# A helical minibinder against an anti-sigma factor antagonist

The starting design is an 84-residue minibinder that lays two helices against its target, an anti-sigma factor antagonist from Candidatus Marinimicrobia.

Target sequence: MNIVEKDEIATLHVGGYLDAHTASKFESKIQELIQSEKYNIILNFANLEYISSAGLGVIMGNIEDIRNHDGDIKLTEMSDKIYRVFDLVGFPSLYEIYKTQEETESSFGSKS

Starting binder: NSELEEDIKLAKKLIEDFSELKEEYKKELKNAEKKLEKVKDDSGEDAIKLIKKVKRLKRYIKFAKEIIEYLEEKLKELEEEESQ

Backbone model:
Amino acid sequence: MNIVEKDEIATLHVGGYLDAHTASKFESKIQELIQSEKYNIILNFANLEYISSAGLGVIMGNIEDIRNHDGDIKLTEMSDKIYRVFDLVGFPSLYEIYKTQEETESSFGSKS
Amino acid sequence: NSELEEDIKLAKKLIEDFSELKEEYKKELKNAEKKLEKVKDDSGEDAIKLIKKVKRLKRYIKFAKEIIEYLEEKLKELEEEESQ
């Protein structure tokens, strides 16, 4: 998991397995961004192979705080397998999901 | 075997996973609350971290409950579609 910052946008690249074993590290990265006042967050799932309830819970547990600071968590680069998990739990009606990193970055720029 | 059957299996697995996670968080919450009770009058760094942990765990338990309820309703819809 690594953070790439560009133009007031922080992208967290999440790969491999996001499960109960790794969820605490995932949350720590999001909390680090919040503490650094980085509220425009992209989760890039291009290399994500698996996500569990623990991973989903971290996203849901932190989004309200971020949105209260006029920010957002946006999701991108999902495989079809990963998207089906998010779709089934109802994320598309609650979160912005884009196909590509570039689209997601552009979405922050058109907020006004 | 269809995409619908796969979604039903996934919904059931997610309900089970969130239910197990919720119970784990409840156990952690009870432990954190007991520790906090012992150091509540201490304004030290450890007490502040425990307060934040308790609030975070309560939030996670709330979201797990909401997701389970949503998934149970979604599963019901999917099973009705399968039987048509």
């Amino acid at each position: 998991m690594n953070i790439v910052e560009k133009d007031e946008i922080a992208t967290l690249h999440v790969g491999g397995y996001l499960d109960a074993h790794t969820a605490s590290k995932f949350e720590s990265k999001i909390q680090e961004l919040i503490q650094s006042e980085k509220y425009n967050i992209i989760l890039n799932f291009a290399n994500l192979e698996y996500i569990s309830s623990a991973g989903l819970g971290v996203i849901m547990g932190n989004i309200e705080d971020i949105r209260n600071h006029d920010g957002d968590i946006k999701l991108t680069e999902m495989s079809d397998k990963i998207y089906r998990v998010f779709d089934l739990v109802g994320f598309p009606s609650l979160y912005e999901i884009y196909k590509t990193q570039e689209e997601t970055e552009s979405s922050f720029g058109s907020k006004s | 075997n269809s995409e619908l059957e796969e979604d039903i299996k996934l919904a059931k697995k997610l309900i089970e996973d969130f239910s197990e996670l919720k119970e784990e968080y409840k156990k952690e919450l009870k432990n954190a609350e007991k520790k906090l009770e012992k150091v509540k009058d201490d304004s030290g760094e450890d007490a502040i971290k425990l307060i934040k942990k308790v609030k975070r765990l309560k939030r996670y338990i709330k979201f797990a409950k909401e997701i389970i309820e949503y998934l149970e309703e979604k599963l019901k819809e999917l099973e009705e579609e399968e039987s048509q």

On binder helix 1, D7 forms a salt bridge with target R84, and L10 rests on target V85 and L88. The backbone of binder D17 hydrogen-bonds to target S53, while binder F18 and L21 together cover target S53, A54 and L56.

On helix 2, R56 and Y60 engage target E27, and R59 hydrogen-bonds to the backbone of target G61. Binder F63 and I67 lie against target M60, and binder Y70, L71 and K74 follow the target from L88 to G90.

The structures and binding effects described here are plausible, but all are computed rather than measured. Each round makes substitutions in the current lead, the best binder so far.

## Around target V85, L88 and V89

Round 1 makes I67->M, and predicted binding is improved. The isoleucine lies against target M60, whereas the methionine reaches target V89, and binder L71 eases away from target L88. A flexible, unbranched side chain may fit this nonpolar surface better. M67 is carried forward.

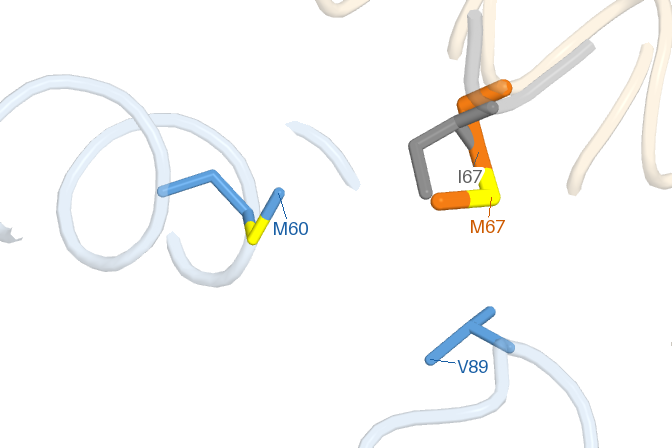
I67->M, with the old side chain gray, the new one orange, and target M60 and V89 blue. These views use one predicted model apiece and draw its polar contacts as dashes; only those that persist from model to model count as bonds in the text.

Round 2 combines L10->Y and L21->K, with a negative predicted effect. The tyrosine keeps target V85 and hydrogen-bonds to the backbone of target I51, but gives up L88. The lysine only grazes target S53, where leucine covered S53 and A54. The added hydrogen bond apparently does not repay the lost packing.

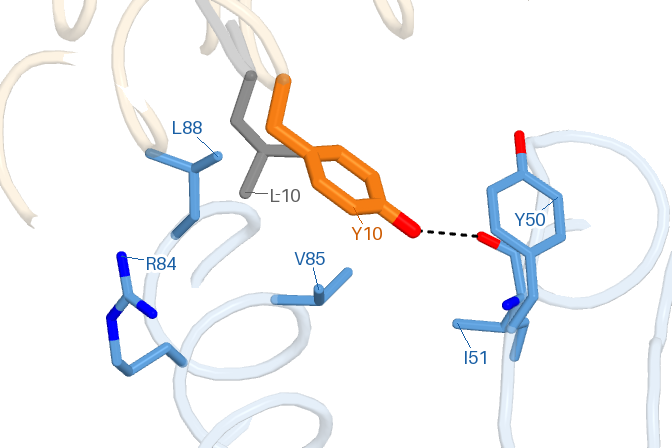
L10->Y among target Y50, I51, R84, V85 and L88.

In round 3, L14->D is predicted to weaken binding greatly. The leucine only brushes target L56, L88 and V89, and the aspartate stays near the latter two. Burying a charge among such nonpolar groups is probably costly. Binder E3 and D17 also lose their backbone hydrogen bonds to target R84 and S53, respectively.

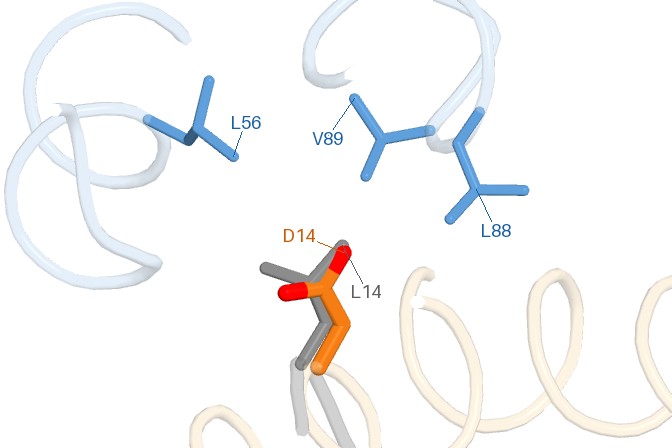
L14->D near target L56, L88 and V89.

Round 4 pairs L10->I with L14->G, and the modelled interface deteriorates sharply. The isoleucine holds target L88 but not V85, the glycine just skims target S53, and binder D17 loses its backbone hydrogen bond there. Glycine may leave a cavity and loosen the helix, though its share cannot be separated from that of the isoleucine.

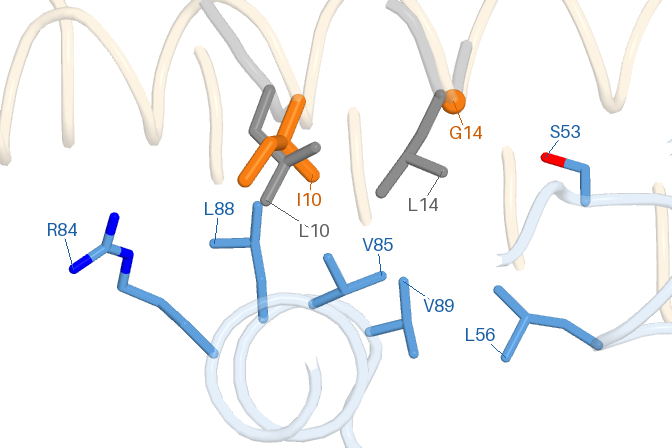
L10->I and L14->G with target S53, L56, V85, L88 and V89.

Round 5 introduces E3->R and N31->A, leaving predicted binding essentially unchanged. Binder position 3 trades a backbone hydrogen bond to target R84 for packing against it, which brings two positive charges close. Binder position 31 has no lasting target contact in either form. Neither substitution is kept.

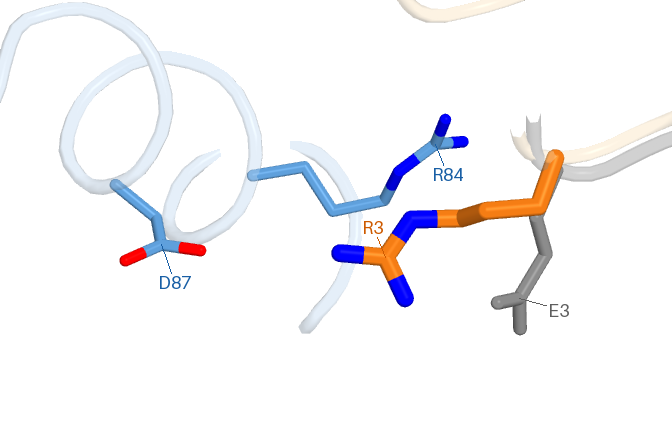
E3->R beside target R84 and D87.

With D7->E, L10->F and M67->H, the round 6 design is far less likely to bind, by the model. The original residues supply a salt bridge to target R84 and packing against target V85, L88 and V89. The variant cannot be placed reliably on the target, so contacts cannot show which change is responsible.

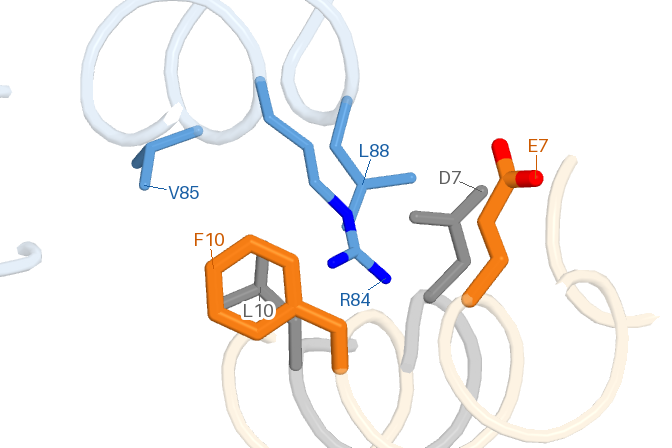
L10->F and D7->E with target R84, V85 and L88.

Round 7 tries L71->R alone, and predicted binding is greatly reduced. The leucine makes only light contact with target L88 and V89, yet with arginine no dependable binding arrangement emerges. A long, charged side chain may disturb this nonpolar region or the packing between the binder's own helices.

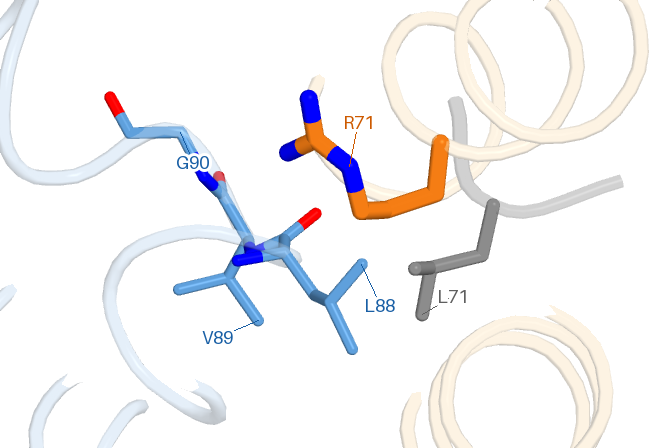
L71->R near target L88, V89 and G90.

Round 8 brings A11->L and D17->Y, with a strongly negative predicted effect. In the current lead, the alanine just reaches target L88 and the aspartate's backbone hydrogen-bonds to target S53. Both replacements are bulkier and could crowd the interface, but the variant's placement is too uncertain to confirm that.

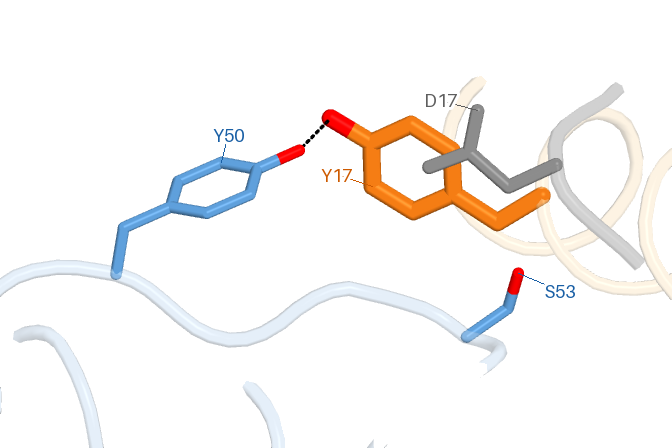
D17->Y beside target Y50 and S53.

In round 9, E6->T and K74->F are predicted to weaken binding. The threonine cannot keep the glutamate's salt bridge to target R84, and binder E3 loses its backbone hydrogen bond to that arginine. The phenylalanine rests on target L88 as the lysine does, so the losses around R84 seem the likelier cause.

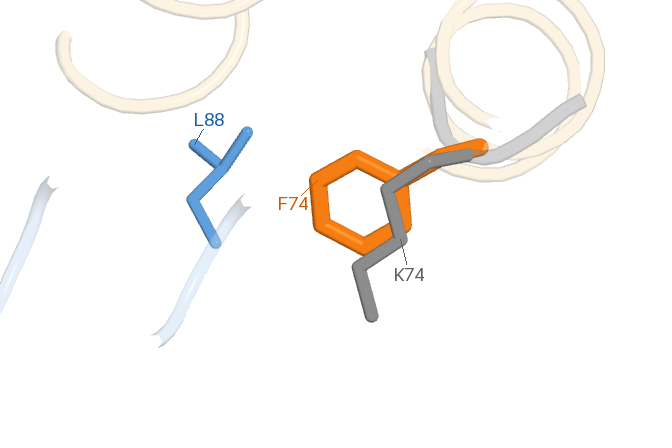
K74->F next to target L88.

Round 10 makes L10->F and L78->D, and the modelled interface deteriorates severely. The phenylalanine retains the leucine's partners, target V85 and L88, while the aspartate gives up only a glancing contact with L88. These contacts do not explain so large a drop; the ring's bulk or the new charge could contribute.

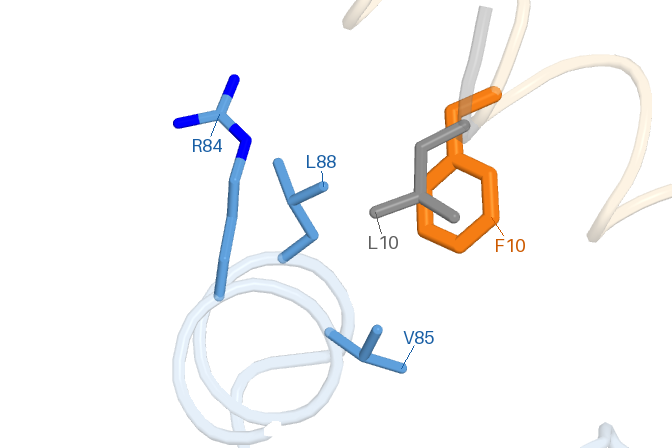
L10->F with target R84, V85 and L88.

## Around target E27, S53 and G61

Round 11 makes K52->N and L57->R, and the modelled interface improves. Neither original residue has a lasting target contact, nor does the asparagine, but the arginine forms a salt bridge with target E27. Binder R56 also gains a hydrogen bond and packing with target Q31, and binder E3 settles against target R84. The new charge pair is a plausible cause, though not isolated. Both substitutions join the current lead.

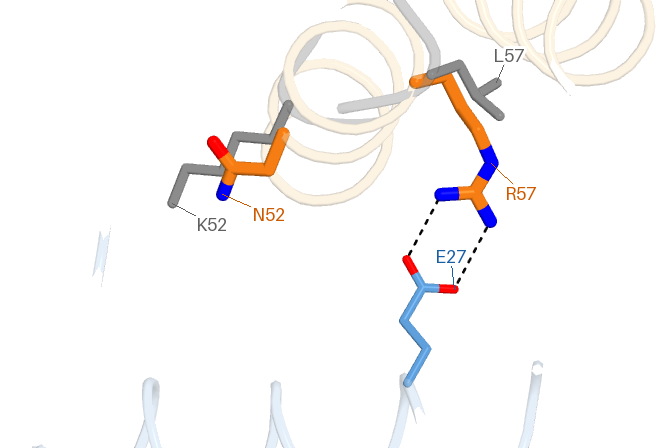
L57->R and K52->N with target E27.

Round 12 combines L21->H, Y60->L and Y70->S, and predicted binding is greatly reduced. The histidine keeps the leucine's contacts, adding target A20 and a hydrogen bond to S53. However, binder position 60 exchanges hydrogen bonds to target E27 and N62, and packing against E27 and G61, for contact with G57. The serine leaves target V89 and G90, and binder M67 loses V89 too. Removing the tyrosines probably outweighs anything the histidine adds.

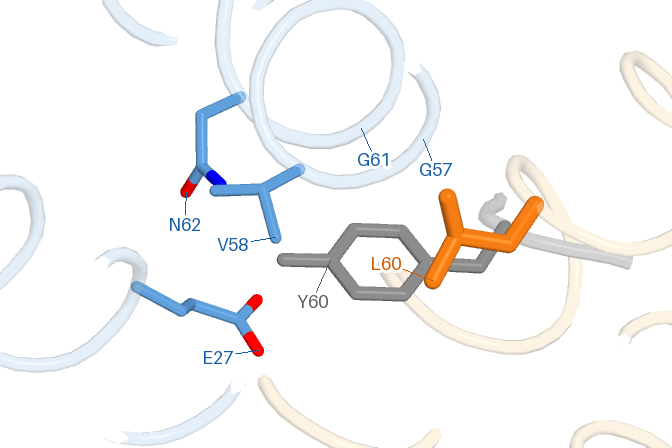
Y60->L among target E27, G57, V58, G61 and N62.

With L21->Q and R59->I, the round 13 design is more likely to bind, by the model. The glutamine preserves packing against target S53 and A54. The isoleucine lies on target G61 instead of hydrogen-bonding to its backbone; glycine's lack of a side chain allows a close approach. Binder D17 also gains packing and further hydrogen bonds with target S53, which may contribute. Both substitutions are kept.

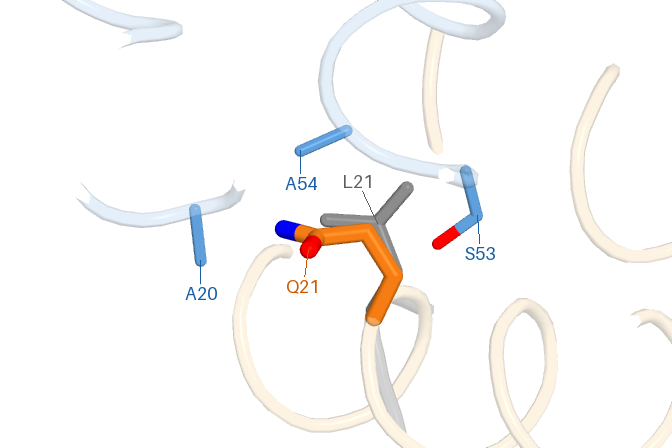
L21->Q beside target A20, S53 and A54.

Round 14 introduces L14->Q, Q21->K and M67->Q, with a strongly negative predicted effect. Binder Q14 brushes more target residues than the leucine without settling on any, and K21 keeps only target A54. Binder Q67 swaps packing against target M60 and V89 for a hydrogen bond to the V89 backbone. Although binder A11 and L71 gain packing with target L88, D17 loses its recent gains at target S53. Polar groups again seem poorly suited to the nonpolar core.

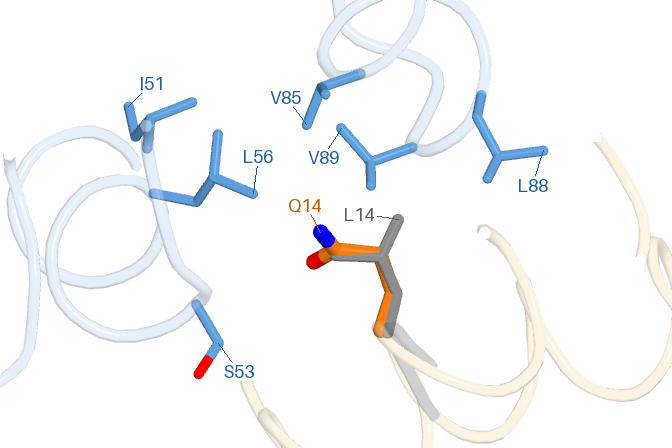
L14->Q among target I51, S53, L56, V85, L88 and V89.

In round 15, D17->E and R57->W are predicted to weaken binding. The glutamate reaches target Y50 with a hydrogen bond but retains only part of the aspartate's hold on S53, which binder Q21 also stops covering. The tryptophan loses the salt bridge to target E27 and finds no stable partner. Either change could account for the decline.

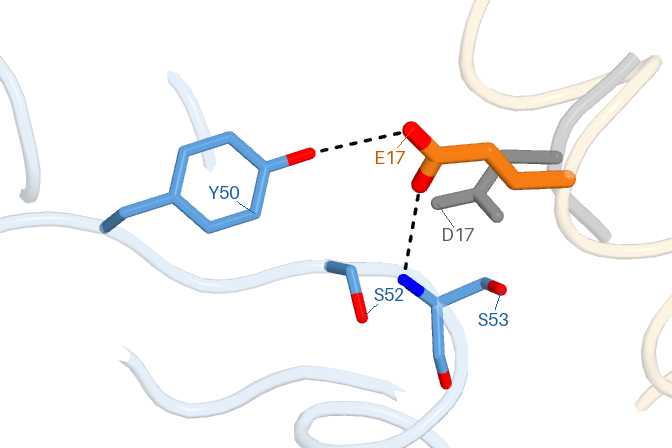
D17->E near target Y50, S52 and S53.

## Target Q31, Y50 and the wider interface

Round 16 pairs L10->I with R56->E, and the modelled interface deteriorates sharply. The isoleucine again loses target V85. The glutamate leaves target Q31 and replaces a salt bridge to E27 with a like charge. Binder R57 and Y60 lose their polar bonds to E27 as well, suggesting that repulsion unsettles the whole cluster. New packing by binder L14 on target V85, and by Y60 on target G57, does not appear to compensate.

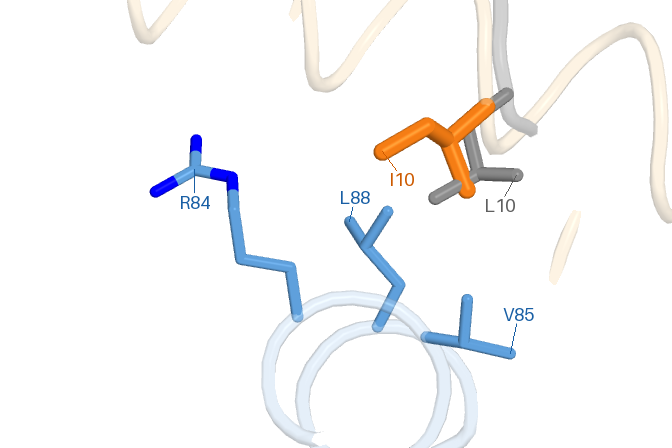
L10->I with target R84, V85 and L88.

Round 17 tries D17->R, R56->P and F63->A, and predicted binding is greatly reduced. The new arginine abandons the network around target S53. The proline loses target Q31, only grazes E27 and may distort the binder's helix. The alanine keeps target M60 but no longer reaches G61. No single substitution can be blamed.

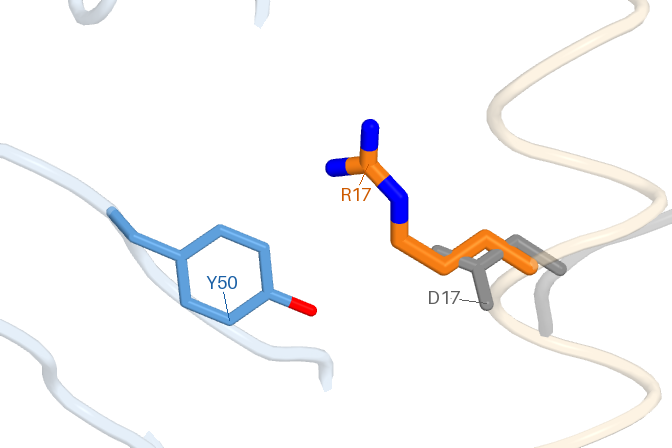
D17->R with target Y50, the old binder laid onto the new pose.

Round 18 brings K13->Y, K55->R and R56->L, with a positive predicted effect. The tyrosine turns a faint contact with target Y50 into a hydrogen bond. Binder R55 forms a salt bridge with target D65, where the lysine has no lasting contact. The leucine still lies against target Q31 but gives up the hydrogen bond to it and the salt bridge to E27. Binder N52 now hydrogen-bonds to Q31, and binder Y60 gains packing with target V58. Arginine at binder position 56 thus seems replaceable in this combination, and all three substitutions are kept.

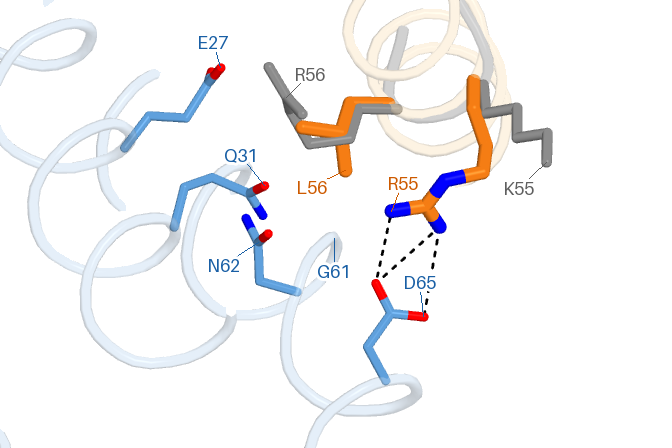
R56->L and K55->R among target E27, Q31, G61, N62 and D65.

With D17->H, F18->Q and Y60->A, the round 19 design is far less likely to bind, by the model. The replaced residues hold target S53 and L56 from helix 1, and target E27, V58, G61 and N62 from helix 2. The variant has no trustworthy placement from which to read contacts, perhaps because both helices lose support at once.

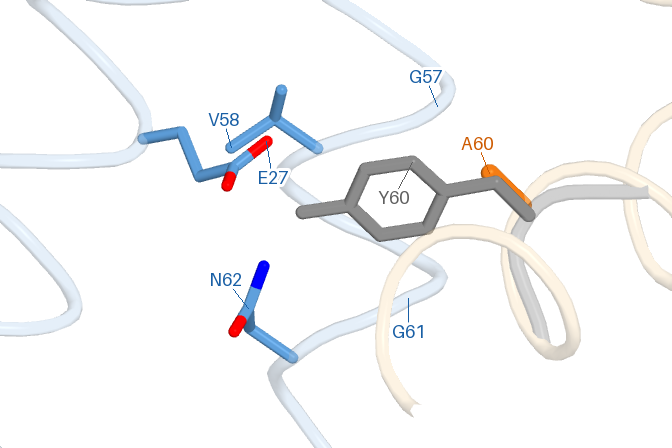
Y60->A with target E27, G57, V58, G61 and N62, the variant laid onto the earlier design's pose.

## The interface as a whole

The best design is the one from round 18. It carries K13->Y, L21->Q, K52->N, K55->R, R56->L, L57->R, R59->I and I67->M. By the model, it is far more likely to bind than the starting design, and its interface is predicted with confidence.

Final binder: NSELEEDIKLAKYLIEDFSEQKEEYKKELKNAEKKLEKVKDDSGEDAIKLINKVRLRKIYIKFAKEMIEYLEEKLKELEEEESQ

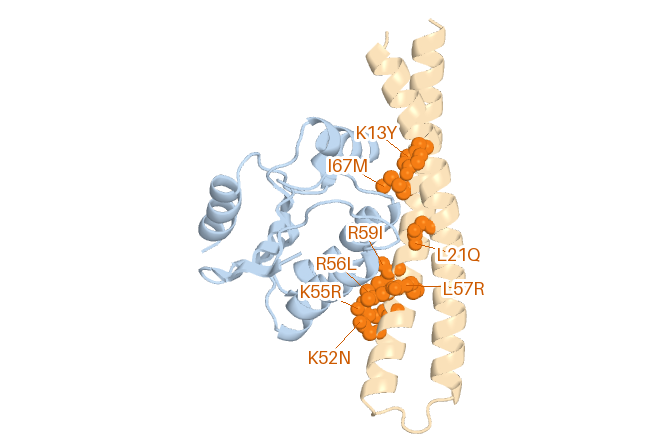
The final complex, with the target pale blue, the binder pale orange, and side chains that differ from the start as orange spheres.

The predictions favor a nonpolar core facing target L56, M60, V85, L88 and V89, supplied by binder L10, F18, F63, M67 and Y70. Binder L14 and L71 belong with them despite their light contacts. The clearest evidence comes from single substitutions, which favor methionine over isoleucine at 67 and leucine over the charged residues tried at 14 and 71.

Around that core, the predictions favor matched polar partners, though here the evidence comes from combined substitutions. Acidic binder E6 and D7 face target R84, while binder R55 and R57 meet target D65 and E27. Binder Y13, D17 and N52 hydrogen-bond to target Y50, S53 and Q31, respectively. Binder Q21 covers target S53 and A54, I59 covers target G61, and Y60 offers both a ring for packing and hydrogen bonds to target E27 and N62.

The modelled outcomes argue against putting charge or polar groups into the core, replacing binder L10, shrinking the interface aromatics, placing an acid beside target E27, or introducing glycine or proline into the binding helices.